# Fitting a minibinder to a helix and strand of a DUF1893 protein

A phenylalanine on the first helix of this bacterial DUF1893 domain-containing protein is the landmark of the site, and the 64-residue minibinder discussed here starts out gathered around it. Every structure and binding verdict below comes from computation, with no experiment behind it.

Target: MKDIEKAKDFLEKGNYSFVAVKDGHIIAASQEDGIKPLIKIIRENKSMLKESSIADKVIGKAAALLMLYAKAKEVHGYIMSETAMEVFNDKDFPYTYDEEVKYILNKTGDDMCPMEKVTMNISKPNKAYKALEEKIKESMSKK

Starting binder: MFREEVKKMSAEELSDLLDERADALIATKEPSKKQKDMIMYIAYEMYKRGMMPLMNPKGSLLNV

Modelled complex:
Amino acid sequence: MKDIEKAKDFLEKGNYSFVAVKDGHIIAASQEDGIKPLIKIIRENKSMLKESSIADKVIGKAAALLMLYAKAKEVHGYIMSETAMEVFNDKDFPYTYDEEVKYILNKTGDDMCPMEKVTMNISKPNKAYKALEEKIKESMSKK
Amino acid sequence: MFREEVKKMSAEELSDLLDERADALIATKEPSKKQKDMIMYIAYEMYKRGMMPLMNPKGSLLNV
Repeated sequence: MKDIEKAKDFLEKGNYSFVAVKDGHIIAASQEDGIKPLIKIIRENKSMLKESSIADKVIGKAAALLMLYAKAKEVHGYIMSETAMEVFNDKDFPYTYDEEVKYILNKTGDDMCPMEKVTMNISKPNKAYKALEEKIKESMSKK
Repeated sequence: MFREEVKKMSAEELSDLLDERADALIATKEPSKKQKDMIMYIAYEMYKRGMMPLMNPKGSLLNV
């Protein structure tokens, strides 16, 4: 079984939002939506996702830049934004998807996801990581 | 019980058990809640040990 197929199957059967597989092993899994799992993994061990196959329910531009920053091998997005595809295509990065959308919306559907707004004008993965970390730190300090 | 045995396992044993249970889950057309819960318990023990960054959304599995 290919690593990406294992990641997809495990995500579906276990009802996860994010699964990473490397060398046939599940190395990360989360039921938390959004980019916070990616940020946490990179913060704690920046090389953990290197050369991994990632399945994720929703991949927007922010997630795409983080997956590039983490140097993942390939990804599958059940929902993928056009802006994420532009990021991946620019780097000739291997990806697949089930459903394409223009961009990722917030939970109420009336505006763009806040993390997508943070990265809207960012093209470099390292700058995206810094900006997203700062955004998350701001929300944590506002109780 | 199962959770007590998981707490006693080595890092290598936990990793092997997760892989085994994940493969079984994938091979099951309609996985039971019990199968999913067992995997979550293994993964959460590994997370507590710093072996994987699994985010447990509820934590209720650890209170049993």

That phenylalanine is the target's F10. The binder meets it with A22, L25 and I26 from helix 2 and I39 from helix 3, while a short binder strand lies along the target's A28 to S30. Each variant is compared with the working design, the best one so far. All substitutions are in the binder.

## The loop and the short strand

The first variant is K29D, which reverses the charge of a loop residue that only grazes the target's K13. Compared with the working design, it shows no real change in predicted affinity, and is not kept. The aspartate also just grazes K13, so the opposite charges probably stay too far apart to help.

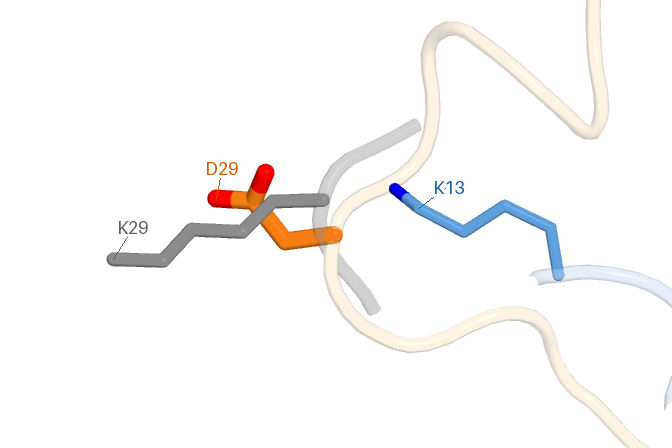
K29D near the target's K13, with the old side chain gray, the new one orange and target residues blue. Throughout, dashed lines are the polar contacts of just the one model drawn; only those that persist from model to model count as bonds in the text.

Next come M55I and N56V together. M55, on the strand, rests against the target's S30 and K40, while N56 has no steady contact. One would expect this variant to bind much more tightly, and it becomes the working design.

I55 makes backbone hydrogen bonds with the target's A29 and Q31 and packs against S30, E32, P37 and I41. V56 only brushes Q31. Beta-branched residues favor extended backbones, which plausibly helps the strands pair, though the credit belongs to both substitutions together.

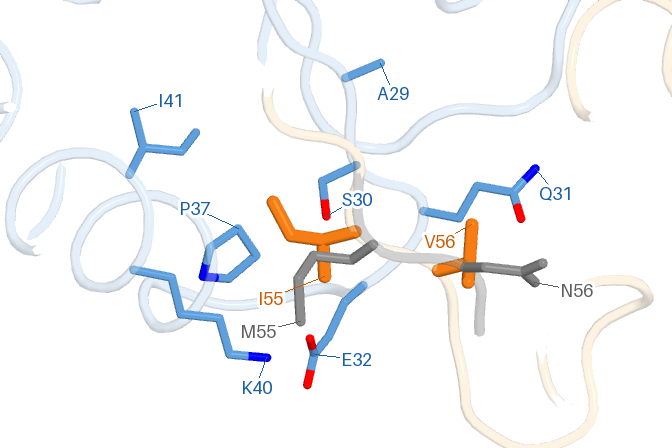
M55I and N56V beside the target's A29, S30, Q31, E32, P37, K40 and I41.

## Helix 2 and the F10 patch

L18F with I26M changes two helix 2 residues. L18 lightly touches the target's I26, while the binder's own I26 packs against K6, D9 and F10 and hydrogen bonds to K13 through its backbone. The pair seems to leave predicted affinity lower. M26 keeps those contacts, and F18 now leans on the target's F10 and I26, so the contacts don't explain the loss.

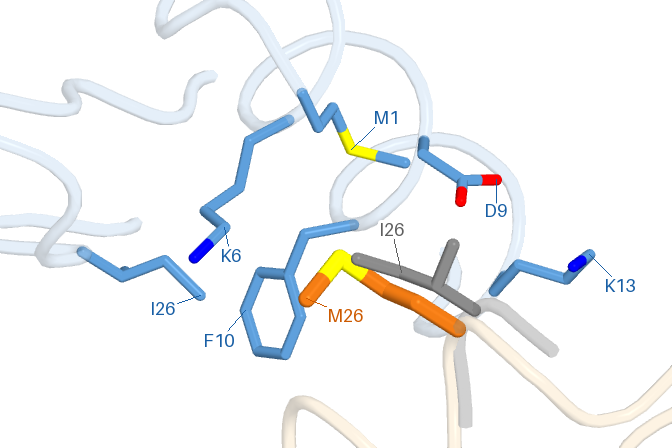
I26M among the target's M1, K6, D9, F10, K13 and I26.

L18F with I26L replaces the same two residues, this time putting leucine against the target's K6, D9 and F10. This binder should bind less avidly than the working design. L26 preserves the old contacts, and F18 packs against the target's I26. The phenylalanine common to both variants may be too bulky, or position 26 may prefer isoleucine's shape; neither change is tested alone.

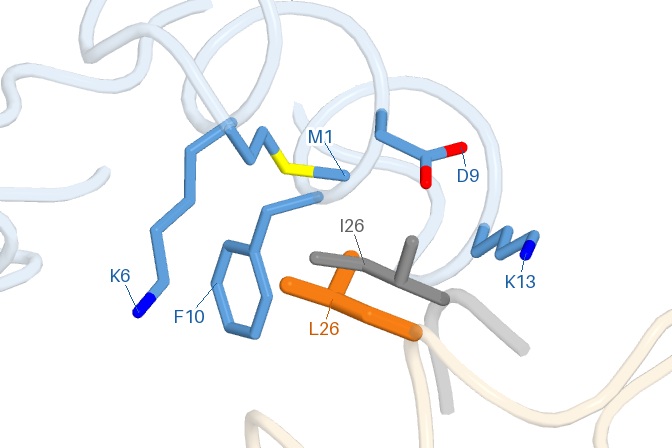
I26L with the target's M1, K6, D9, F10 and K13.

A22I enlarges the alanine that sits against the target's F10. In this model, it appears to leave the binder worse at binding. I22 reaches the target's I26 as well as F10, but M52 loses its packing on the target's I27 and A28, and P53 loses a backbone hydrogen bond to A29. The larger side chain may wedge the partners apart at the strand's expense.

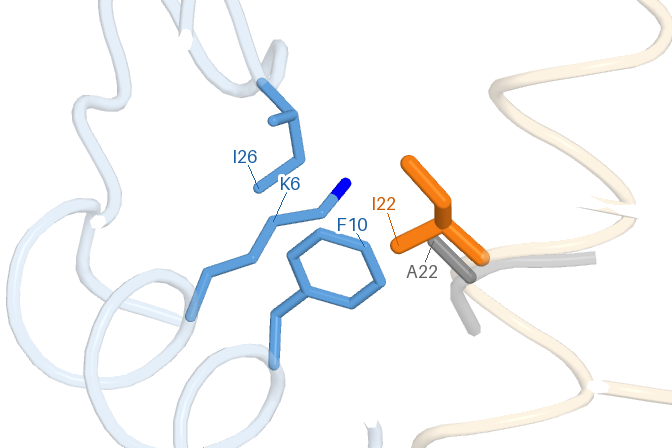
A22I next to the target's K6, F10 and I26.

A22S with L25F alters two residues touching the target's F10, with L25 also resting on K13. Against the working design, this variant shows a large loss of predicted affinity. It has no reliable bound arrangement, so its contacts can't be read. A hydroxyl beside F10 or a bulky ring at 25 could each disturb a snug, nonpolar fit.

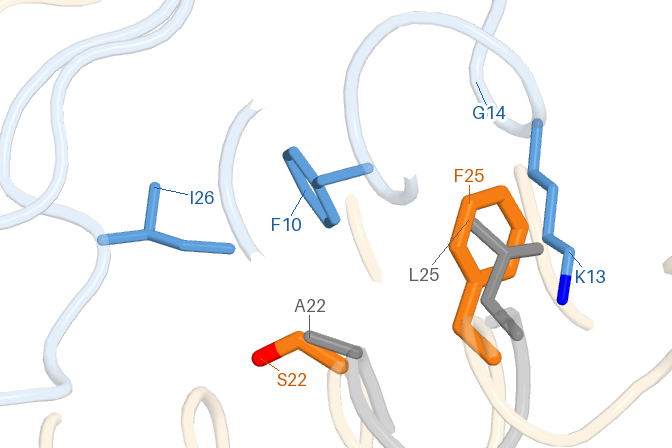
A22S and L25F by the target's F10, K13, G14 and I26.

## Between the strand and helix 2

L18V with I55E shortens the leucine grazing the target's I26 and puts a charge where I55 packs against S30, E32, P37 and I41. One would expect far weaker binding from this variant.

V18 has no steady contact. E55 keeps the backbone hydrogen bonds and forms a salt bridge with the target's K40, and the binder's D19 gains a hydrogen bond to the backbone of the target's I26. However, the packing against I41 is gone. The new polar contacts probably don't repay the lost nonpolar ones, though the two substitutions can't be separated.

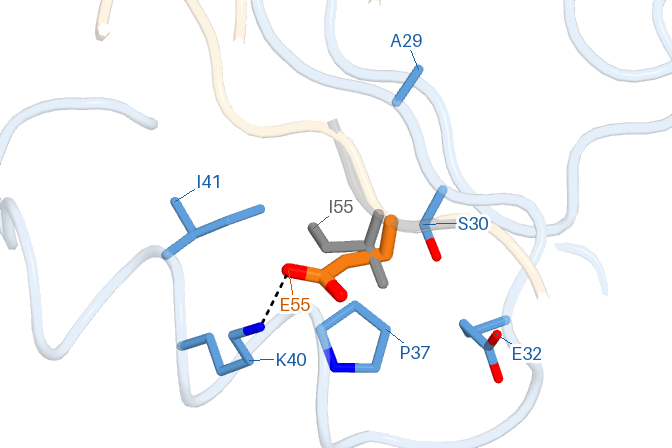
I55E with the target's A29, S30, E32, P37, K40 and I41.

A22G with L25A trims both the alanine on the target's F10 and the leucine spanning F10 and K13. These substitutions would seem to leave affinity much lower in the model, and no dependable complex emerges. They remove nonpolar cover from F10, and glycine may also loosen the helix.

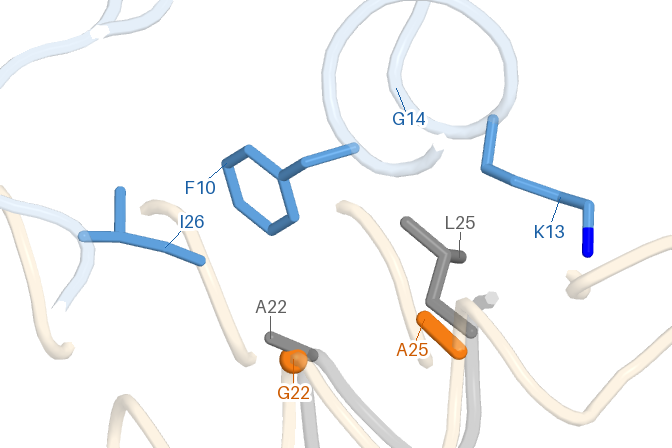
A22G and L25A facing the target's F10, K13, G14 and I26.

I55D, on its own, replaces the isoleucine that pairs with the target's A29 and Q31 and packs toward P37 and I41. This binder should bind far less avidly than the working design. D55 makes no steady contact, P53 loses its backbone bond to the target's A29, and L54 no longer packs there. Aspartate is short, charged and poorly suited to strands, which could explain why its neighbors let go too.

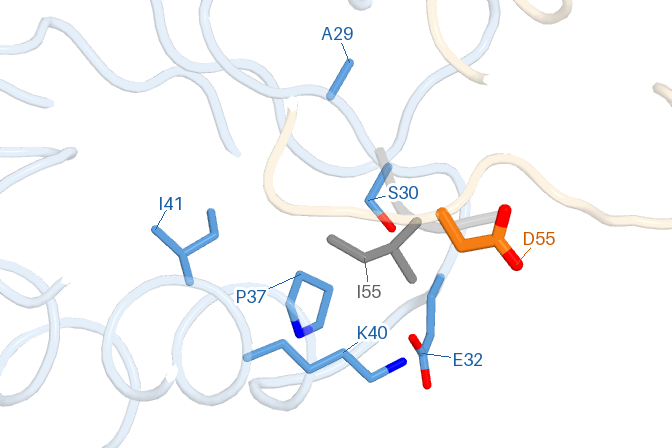
I55D with the target's A29, S30, E32, P37, K40 and I41.

A22Y with M52V changes the alanine against the target's F10 and the loop methionine lying on I27 and A28. In this model, the pair appears to make the binder much worse at binding, with no trustworthy placement on the target. Since isoleucine already seems too large at 22, tyrosine is a reasonable suspect, but shortening M52 may contribute.

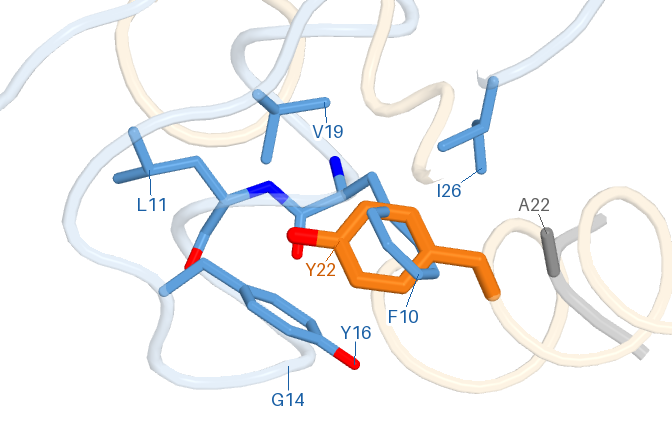
A22Y laid onto the working design's pose, with the target's F10, L11, G14, Y16, V19 and I26.

L25V alone shortens the leucine that covers the target's F10 and K13. Relative to the working design, the variant shows a steep drop in predicted affinity, and its binding position is uncertain. Valine has less reach and suits helices less well, so being hydrophobic is apparently not enough here. The earlier phenylalanine and alanine variants are consistent with a need for leucine's shape.

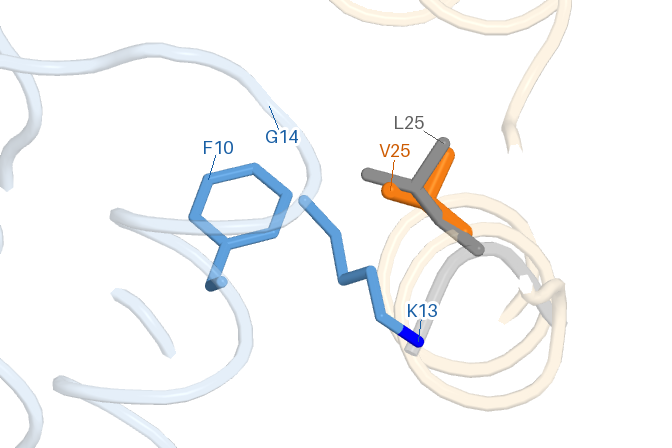
L25V beside the target's F10, K13 and G14.

I55Q puts a neutral polar side chain where isoleucine meets the target's S30, E32, P37 and I41. One would expect it to bind much more weakly. Q55 keeps the strand pairing and adds hydrogen bonds to S30 but, like glutamate, loses I41. Charge is therefore unlikely to be the whole problem at 55: this spot seems to need nonpolar packing.

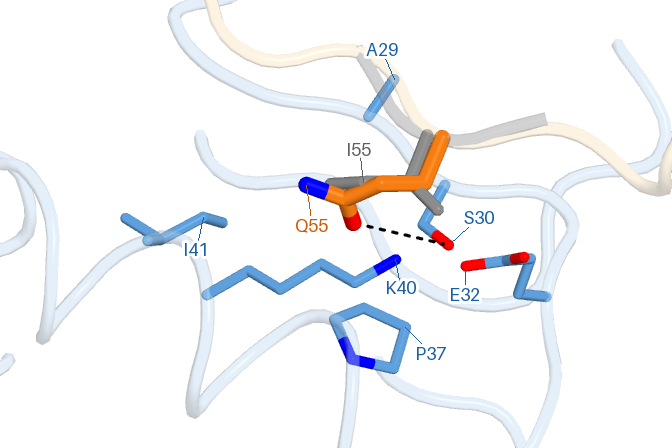
I55Q with the target's A29, S30, E32, P37, K40 and I41.

## Helix 3 and the strand's entrance

M38E replaces a helix 3 methionine that has no steady contact with the target. It seems to leave predicted affinity higher, and joins M55I and N56V in the working design. E38 makes no steady contact either, so the interface offers no explanation. An effect on the binder's own fold or overall charge is possible.

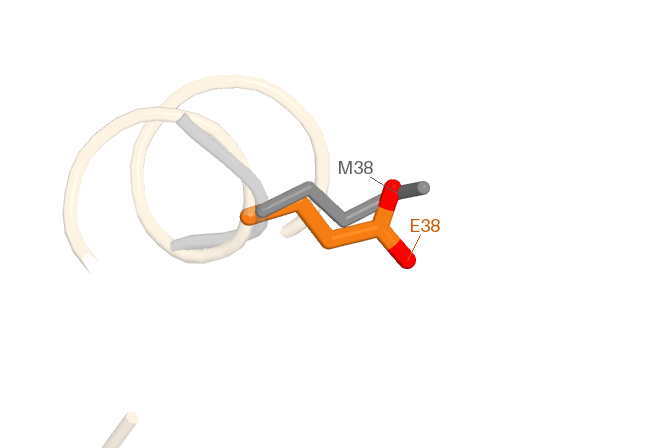
M38E, with no target residue close enough to be drawn.

Y47W enlarges a helix 3 tyrosine that, in the working design, only skims the target's K40. This binder should bind about as avidly as before, and the tyrosine stays. W47 has no steady contact, and the binder's P57 slips off the target's Q31. Neither contact appears to contribute much in this setting.

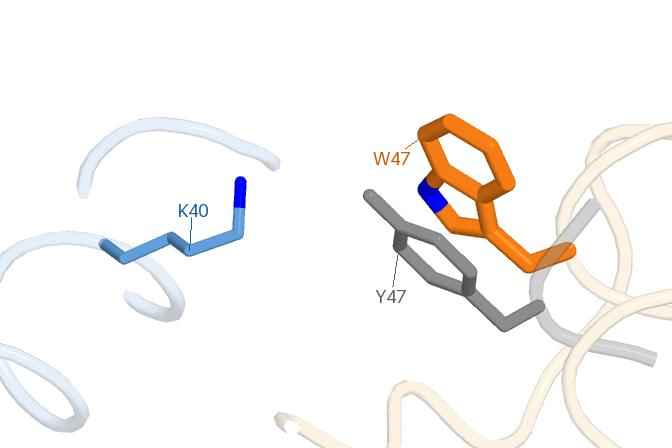
Y47W near the target's K40.

K36D with L54R changes a helix 3 lysine resting on the target's G14 and a strand leucine packed on A29. In this model, the pair appears to leave the binder worse at binding.

R54 makes backbone hydrogen bonds with the target's I27 and A29, forms a salt bridge with E44 and packs on M48, while D36 only grazes K13 and G14. Nearby contacts reshuffle: M52, P53 and V56 gain the target's M48, I27 and S30 respectively, but P53 loses A28 and M48, and P57 loses Q31. The shifted strand or the thinner contact at G14 could outweigh the salt bridge.

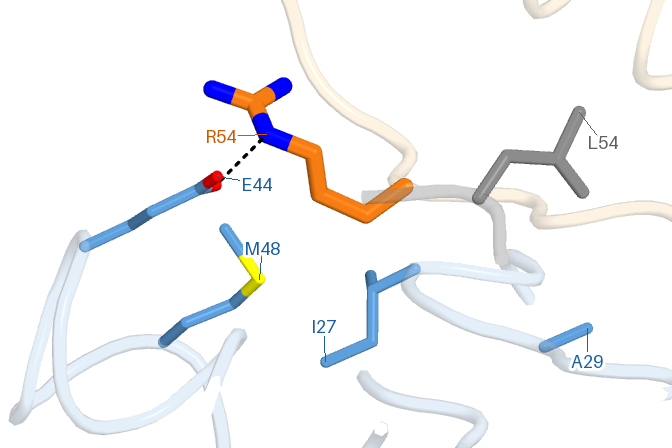
L54R with the target's I27, A29, E44 and M48.

P53G removes a strand proline that packs against the target's A28, I41 and M48 and makes a backbone hydrogen bond with A29. Compared with the working design, this binder shows a gain in predicted affinity, and the substitution is kept.

G53 gives up that packing but pairs with both I27 and A29 of the target. Unlike proline, glycine has a backbone NH to donate, which probably lets the pairing extend. Elsewhere, Y47 gains hydrogen bonds to the target's K40 and E44, and the backbone bond to K13 passes from the binder's I26 to its K29.

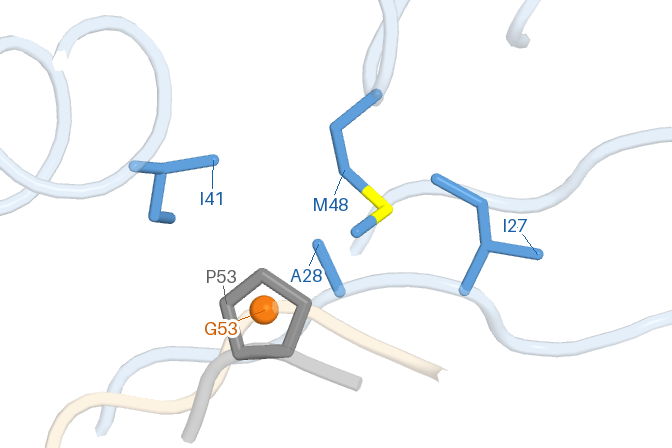
P53G with the target's I27, A28, I41 and M48.

## Across the two patches and the loop

A22W with I55Y puts aromatic rings in place of the alanine on the target's F10 and the isoleucine, which now touches K40 along with S30, E32, P37 and I41. One would expect much weaker binding, and the variant finds no convincing pose. Crowding is plausible at either position, and the variant can't tell us which matters more.

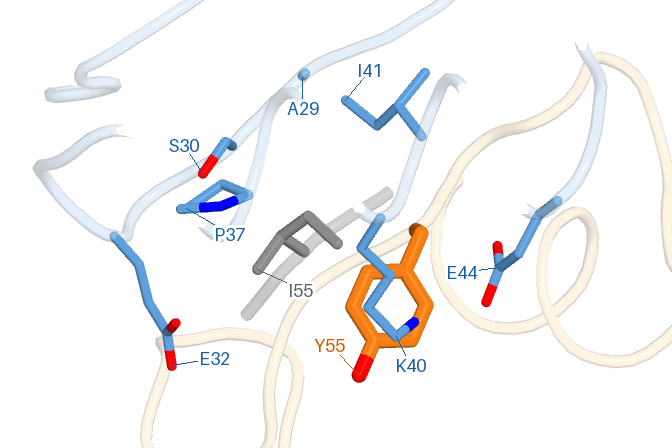
I55Y laid onto the working design's pose, with the target's A29, S30, E32, P37, K40, I41 and E44.

K29Y changes the loop lysine whose backbone now hydrogen bonds to the target's K13. It seems to leave predicted affinity about where it was, and is not kept. Y29 makes the same backbone bond. Together with K29D, this suggests that the side chain here matters little.

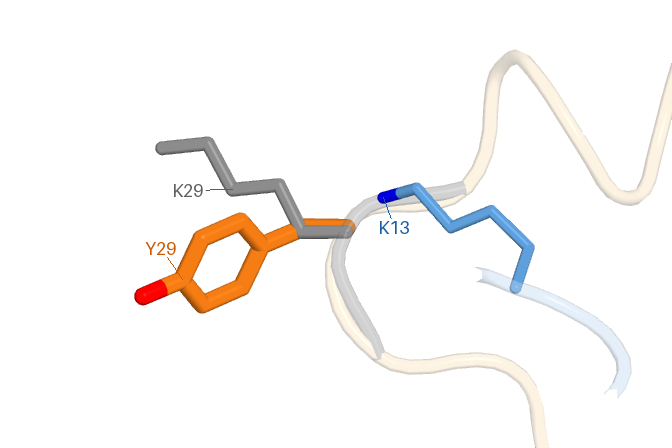
K29Y beside the target's K13.

## What this target wants

The best design overall carries M38E, P53G, M55I and N56V, and is predicted to bind far better than the start, with a confidently modelled interface.

Final binder: MFREEVKKMSAEELSDLLDERADALIATKEPSKKQKDEIMYIAYEMYKRGMMGLIVPKGSLLNV

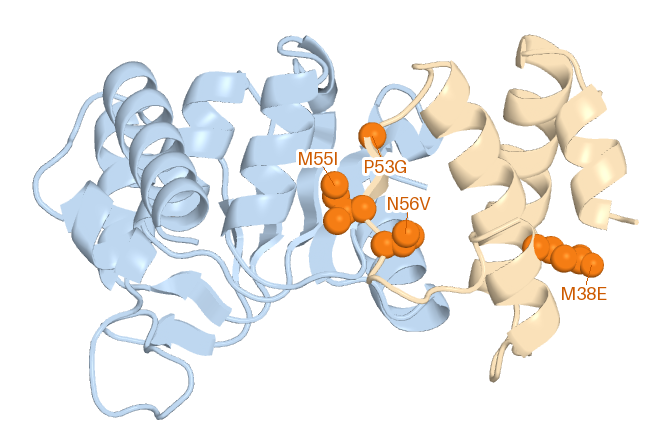
The final complex, with the target pale blue, the binder pale orange and side chains that differ from the start as orange spheres.

The predictions favor a close, nonpolar fit around the target's F10: a small alanine at binder position 22, leucine at 25 and isoleucine at 26, although the evidence for 26 comes only from paired changes. The binder's D19 and D23 flank this patch with polar contacts to the target's H25 and K6, but neither is varied.

Along the target's I27 to Q31, the predictions favor backbone pairing, with glycine over proline at binder position 53 and isoleucine at 55, reaching P37 and I41 and followed by valine. Away from direct contact, they prefer glutamate to methionine at 38, while 29 and 47 tolerate the changes tried.

They argue against extra bulk at 22, a shorter side chain at 25 and polar residues at 55. A new salt bridge or side-chain hydrogen bond is no guarantee of better predicted binding here, especially when it comes at the cost of nonpolar packing.